Student: The target is a MoaD/ThiS family protein from Candidatus Yanofskybacteria, or possibly one domain of it: METEKPKDRNPSTKELEHTVTIGGKPEKVSLEPGARLSDLLKKFLKTHPGLNLAGHSILLNSRLINHHEGELKENPILVQPSTVTIAPRLSGG

The starting minibinder is: SAQDLRNAIELFGVMVYLLGENPNGELIPDPETVRNNAEIVRRADEAFKVYLRFPKRSLERRYGEPIAERVAKRIDAALRVLDQ

Backbone model:
Amino acid sequence: METEKPKDRNPSTKELEHTVTIGGKPEKVSLEPGARLSDLLKKFLKTHPGLNLAGHSILLNSRLINHHEGELKENPILVQPSTVTIAPRLSGG
Amino acid sequence: SAQDLRNAIELFGVMVYLLGENPNGELIPDPETVRNNAEIVRRADEAFKVYLRFPKRSLERRYGEPIAERVAKRIDAALRVLDQ
């Protein structure tokens, strides 16, 4: 009798649902608590294989995250549902 | 610091990209777009204060042209939308 509703409960570790926005298009990405920004970006990039972060600005909750050629200089743990914005760098052409 | 200046300029570029630009280089803000990016606009305004702490001659040497007037106009236009 119980087998019909095991999915009504979340039997696994609770995931956090994050949002990654690029080109004005938000996409949801879920990760377990304790994942870092780099983990979020890695998972996002698997569905966006043509995206090269080296030419993009990265914002976490509207704060700029510095990186060098895609290597993050800050790699915080995402302890709450977070918003990441990816925007092409416009300077230098 | 020089890093603070680079961060400010990068954030200005993000603001320009997200809010768009008309063909004449003037910001004509779509109110919904500005409101959806309000936090980025406010952070760009804070970064502009850091930018202004650098001597103008040093900035011209590094970046070739005065950026301040164009950035200020875009920030002011966006802030006016947020105040509506």

Tutor: All structures and binding changes here are computed rather than measured, and reflect how a structure prediction model rates each variant's interface.

Student: What happens with Y17F and I40T in the binder? Y17, on helix 1, rests against the target's A87 and P88, and I40, on helix 2, against its L59 and S62.

Tutor: This variant is predicted to bind much more weakly than the start, and the model cannot place it reliably. Phenylalanine only removes a hydroxyl, while threonine puts a smaller, polar side chain beside the target's greasy L59. That makes I40T my suspect, though the pair doesn't separate them.

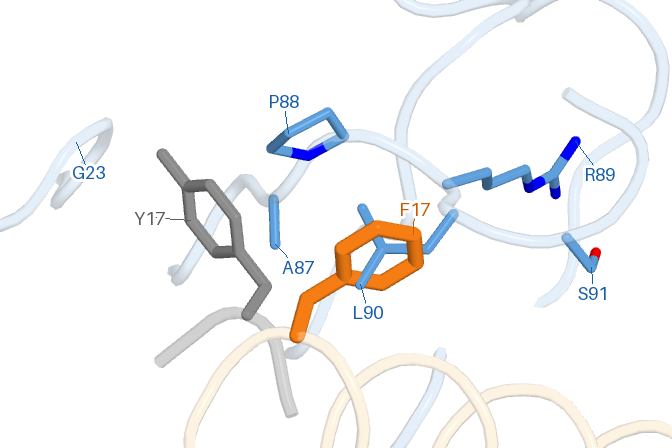
Y17F, with the variant laid onto the earlier design's pose near target A87, P88 and L90, shows the old side chain in gray, the new in orange and target residues in blue. Only one of the repeated predictions is pictured each time, with dashes for its possible hydrogen bonds; the description keeps to bonds found in a majority of the models.

Student: How about N7D with V34L? N7, on helix 1, lies against the target's L64, while V34, on helix 2, has no regular contact with the target.

Tutor: The calculation strongly disfavors them, and no dependable pose emerges. Aspartate keeps asparagine's size but adds a charge, which may be costly next to a leucine. V34L could also disturb the binder's own packing.

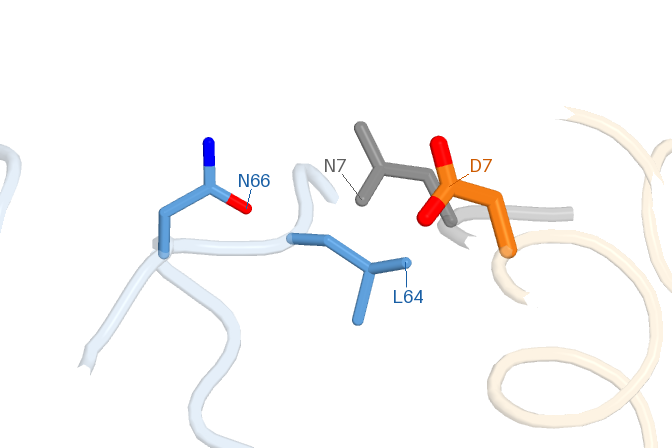
N7D is shown with target L64 and N66.

Student: And E10D with R43D? On helix 1, E10 hydrogen-bonds to the target's S57, touches S57 and L64, and forms a salt bridge with R89. On helix 2, R43 leans on the target's S62 and hydrogen-bonds to its backbone.

Tutor: By the model, this variant is far less likely to bind, and its position is unresolved. Aspartate keeps E10's charge but is a carbon shorter, so it may not reach the same partners. At 43, it has neither arginine's length nor its hydrogen-bond donors.

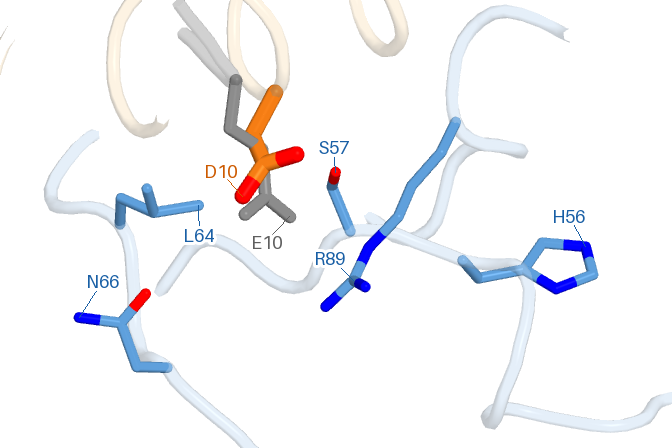
E10D appears among target S57, L64 and R89.

Student: What about N7W and E39Q? N7 touches the target's L64, and E39, on helix 2, touches its S62.

Tutor: Together they are predicted to be strongly deleterious, with no trustworthy arrangement of the complex. Tryptophan might seem a natural partner for leucine, but it may be too bulky here. E39Q removes a charge with little change in shape, and its share is unknown.

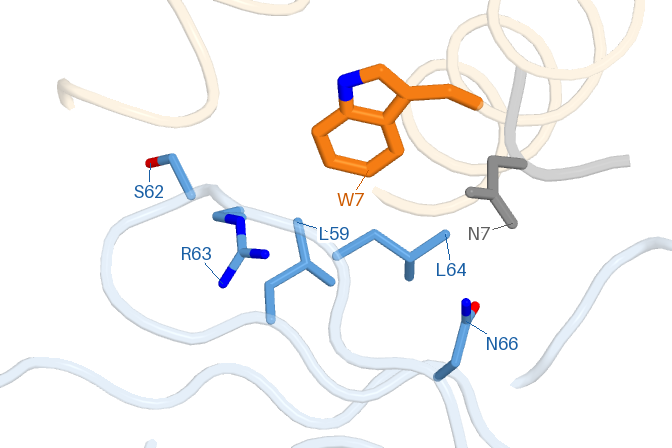
N7W is drawn near target S62, R63, L64 and N66.

Student: Suppose N7D, beside the target's L64, comes with D76K, a helix 3 position that makes no lasting target contact?

Tutor: Predicted binding is much weaker, and the docking is uncertain. N7D has now fared badly with different partners, both outside the interface. That points toward the aspartate, although it hasn't been tested alone.

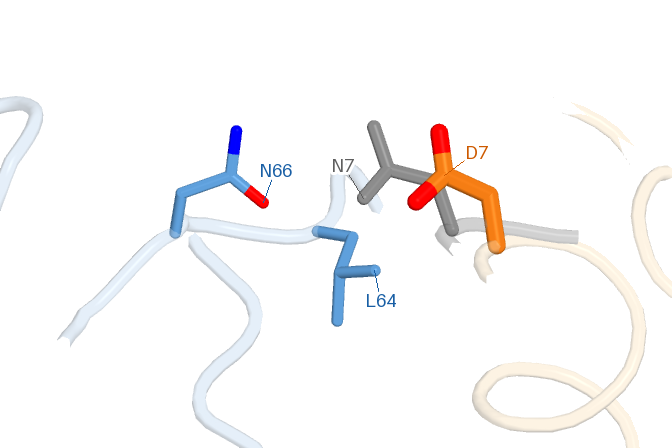
N7D sits near target L64 and N66.

Student: What do Q3M and E39D do? Q3, on helix 1, only grazes the target's N66, and E39 rests on its S62.

Tutor: The calculation disfavors this pair, though less severely than the earlier ones. It gives no firm pose from which to read contacts. Methionine gives up an amide that could pair with the target's N66, and aspartate shortens the reach toward S62, but I can't apportion the loss.

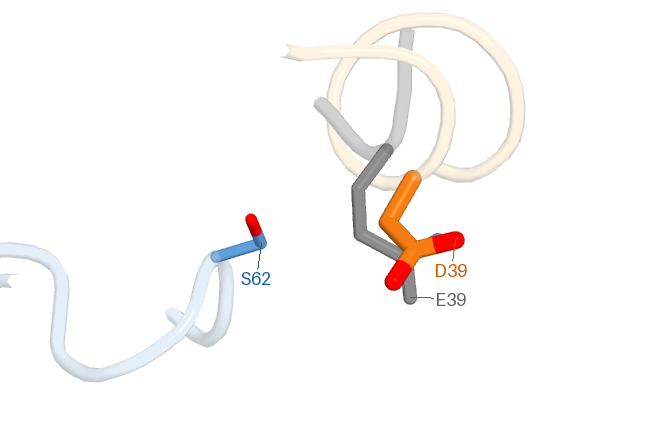
E39D is shown beside target S62.

Student: And L18Y with I40V? L18, on helix 1, touches T85 in a target strand, and I40 meets the target's L59 and S62.

Tutor: This variant is much less likely to bind, by the model, which finds no convincing placement. Tyrosine may crowd the strand, while valine removes a carbon from the contact with L59. Either could spoil a close fit.

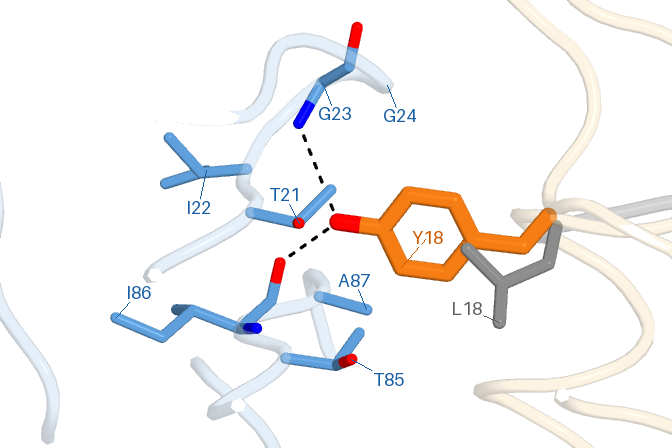
L18Y is drawn with target residues including G23, T85 and A87.

Student: How do V14L and R43Y fare? V14, on helix 1, sits against the target's L59 and A87, and R43 bonds to the backbone of its S62.

Tutor: They are strongly disfavored by the calculation, and the binding geometry is left in doubt. Leucine is still hydrophobic, but may need more room than valine has. A rigid tyrosine is also unlikely to reproduce arginine's backbone hydrogen bond.

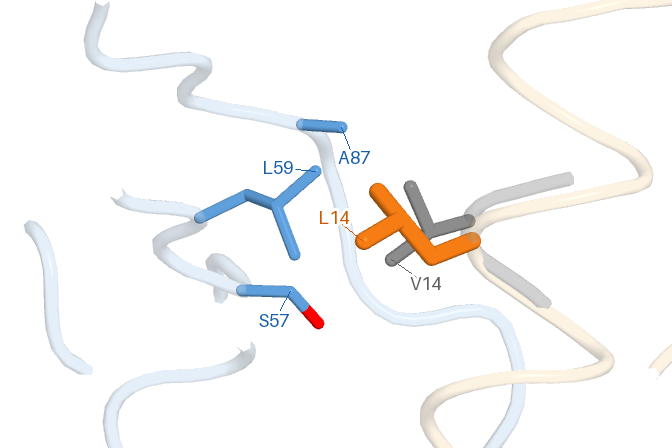
V14L appears with target S57, L59 and A87.

Student: What if E10D is paired with I40L? E10 reaches the target's S57, L64 and R89, while I40 lies on its L59 and S62.

Tutor: The prediction is for far weaker binding, without a reliable pose. Both mutations conserve chemistry, but one shortens a side chain and the other moves a branch. Geometry may therefore matter as much as charge or greasiness for at least one of them.

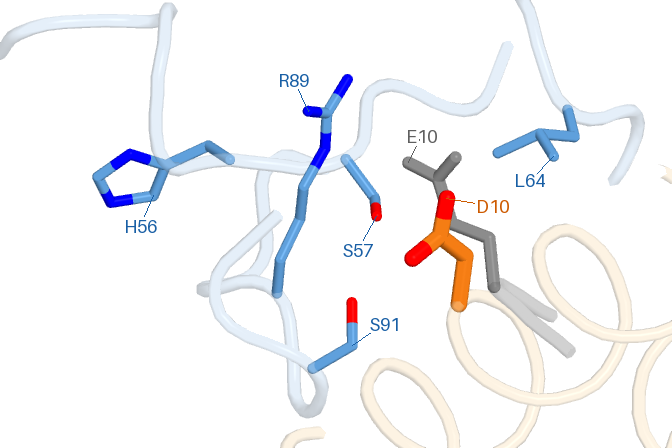
E10D is shown near target S57, L64 and R89.

Student: What about V16I and Y17S on helix 1? V16 touches the target's L90, and Y17 covers its A87 and P88.

Tutor: That combination is predicted to be highly deleterious, and the model doesn't settle on a complex. Serine offers little nonpolar surface to alanine and proline. The extra carbon at 16 could also fit poorly against L90.

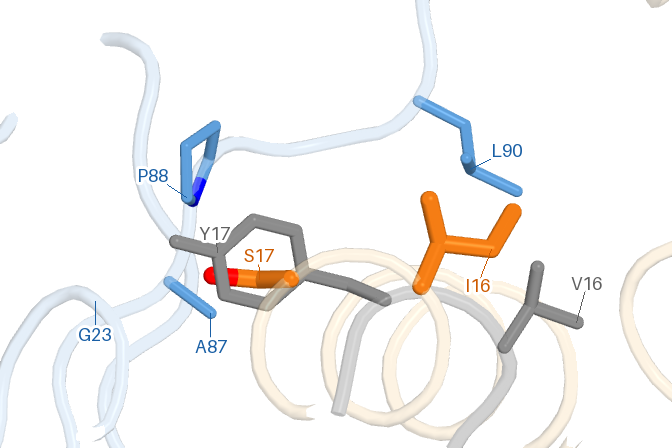
Y17S and V16I are drawn with target A87, P88 and L90.

Student: And Q3D with E10D? Q3 just brushes the target's N66, and E10 holds its S57 and R89 while touching L64.

Tutor: By the model, the variant is less likely to bind, though the drop isn't among the steepest. Its pose is unclear. Every variant containing E10D has lost ground, which is consistent with a need for glutamate's reach, but each carries another mutation too.

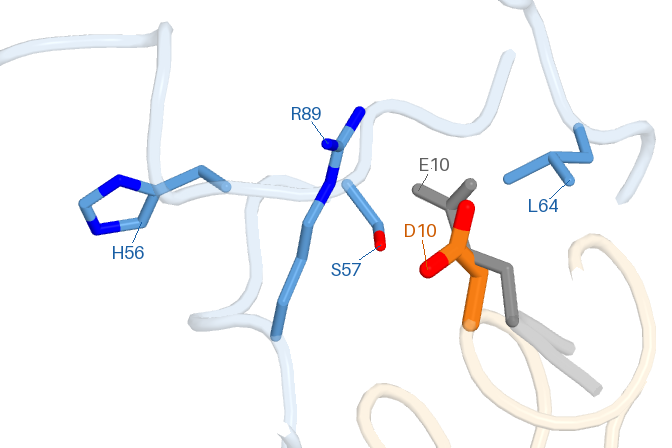
E10D lies among target H56, S57, L64 and R89.

Student: How about I40H and A78V? I40 contacts the target's L59 and S62, whereas A78, on helix 3, has no consistent target partner.

Tutor: The calculation disfavors them heavily and yields no secure placement. Histidine's flat, polar ring is probably a poor substitute against L59. Threonine, valine, leucine and histidine at 40 have all appeared in much poorer variants, suggesting that isoleucine's shape suits this spot, though the accompanying mutations may contribute.

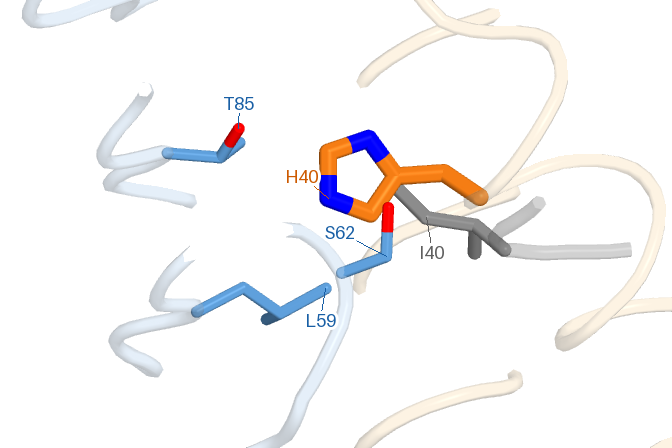
I40H is shown with target L59, S62 and T85.

Student: What comes of V14F with Y17T? V14 meets the target's L59 and A87, and Y17 its A87 and P88.

Tutor: This variant is predicted to bind far more weakly, and where it would sit is uncertain. Like leucine earlier, phenylalanine enlarges position 14 and may hold the helix off the target's strands. Threonine brings a hydroxyl to a nonpolar patch, which could add to the cost.

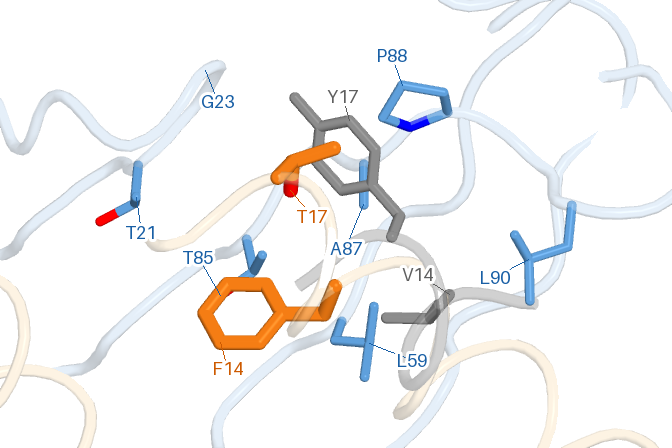
V14F and Y17T appear near target L59, A87, P88 and L90.

Student: And N7D with L18Q? N7 rests on the target's L64, and L18 on its T85.

Tutor: They are predicted to be deleterious, though not drastically, and no clear pose results. This fits the earlier suspicion about aspartate at 7. Glutamine also makes a nonpolar contact polar, but its own effect can't be read from this pair.

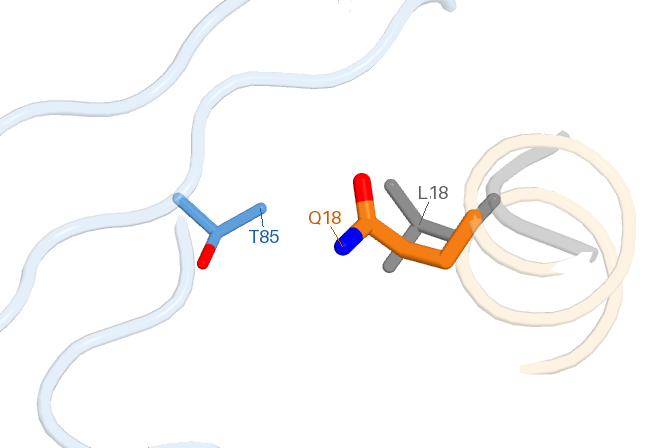
L18Q is drawn beside target T85.

Student: What about Y17V and Y63A? Y17 lies on the target's A87 and P88, and the binder's Y63, on helix 3, makes no regular target contact.

Tutor: This variant is predicted to bind more tightly, and becomes the best design so far. V17 keeps the contacts with A87 and P88, while A63 stays out of the interface. So a ring isn't required at 17. A compact, nonpolar side chain may suit the patch better than serine or threonine, but those came with other mutations, as did phenylalanine. Y63A could also be helping through the binder's fold.

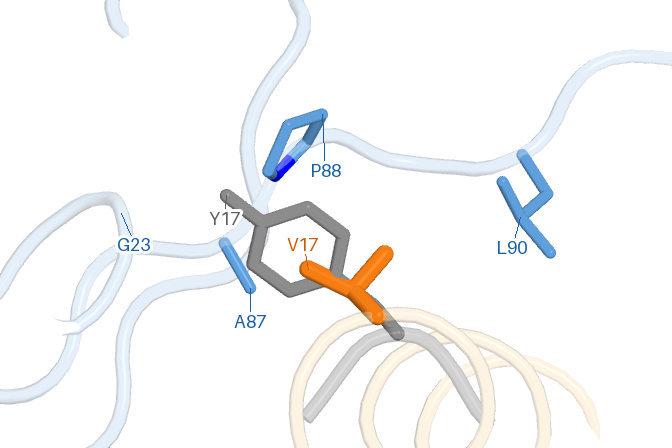
Y17V is shown with target A87, P88 and L90.

Student: Keeping those, what do E39D and D83A do? E39 touches the target's S62, and D83, on helix 3, has no steady partner on the target.

Tutor: The calculation favors them over the best design so far, so both carry forward. D39 now only skims S62, and A83 makes no lasting contact, so the contacts don't explain the gain. E39D appeared earlier in a disfavored variant, with Q3M and a different background. Its effect may depend on context, or its partners may drive both outcomes.

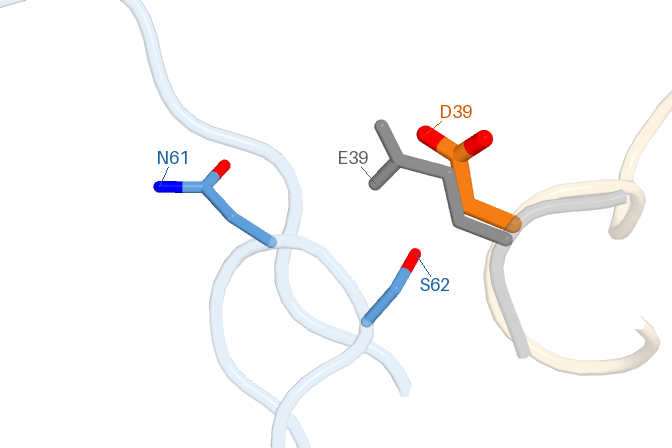
E39D appears near target N61 and S62.

Student: On top of that, what about V71G and A72G? Both are on helix 3, and neither is in regular contact with the target.

Tutor: By the model, this variant is more likely to bind, and it becomes the best design so far. Neither glycine engages the target, and the binder's V14 loses its contact with the target's A87. Nothing there accounts for the improvement. A small shift in helix packing is possible, but glycine usually destabilizes helices, so I wouldn't make this a general rule.

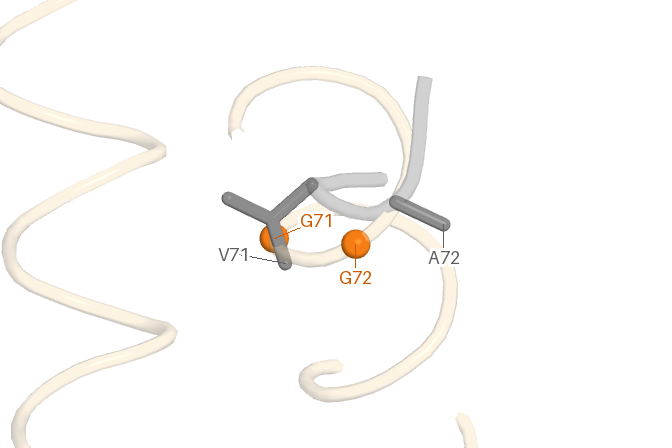
V71G and A72G are shown, with no target residue close enough to be drawn.

Student: Which design is best overall?

Tutor: The one carrying Y17V, Y63A, E39D, D83A, V71G and A72G. It is predicted to bind much more tightly than the start, with a confidently modelled interface. Its sequence is: SAQDLRNAIELFGVMVVLLGENPNGELIPDPETVRNNADIVRRADEAFKVYLRFPKRSLERRAGEPIAERGGKRIDAALRVLAQ

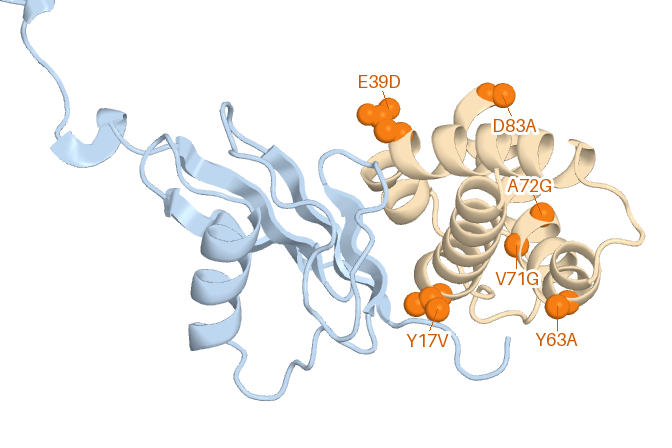
The whole final complex has the target in pale blue, the binder in pale orange and side chains that differ from the start as orange spheres.

Student: So what does this target want from a binder?

Tutor: The predictions favor a helix that lays compact nonpolar side chains across the target's strands and an adjoining loop. In the final model, the binder's V14 meets L59, V16 meets L90, V17 meets P88 and L90, and L18 meets A87. From helix 2, I40 covers the target's L59, S62 and T85.

Around that patch, they favor polar side chains of the right reach. The binder's Q3 and N7 hydrogen-bond to the target's N66, with N7 also against L64. E10 touches L64, hydrogen-bonds to S57 and forms the salt bridge with R89. R43 bonds to the backbone of S62 and rests against S62 and R63.

The calculation disfavors variants with aspartate or tryptophan at binder position 7, a shorter acid at 10, more bulk at 14, small polar residues at 17, or any of the replacements tried at 18, 40 and 43. Position 39 seems more tolerant, and every favored variant includes changes to helix 3, away from the interface. Since all mutations came in pairs, these are predicted tendencies rather than proven effects of single residues.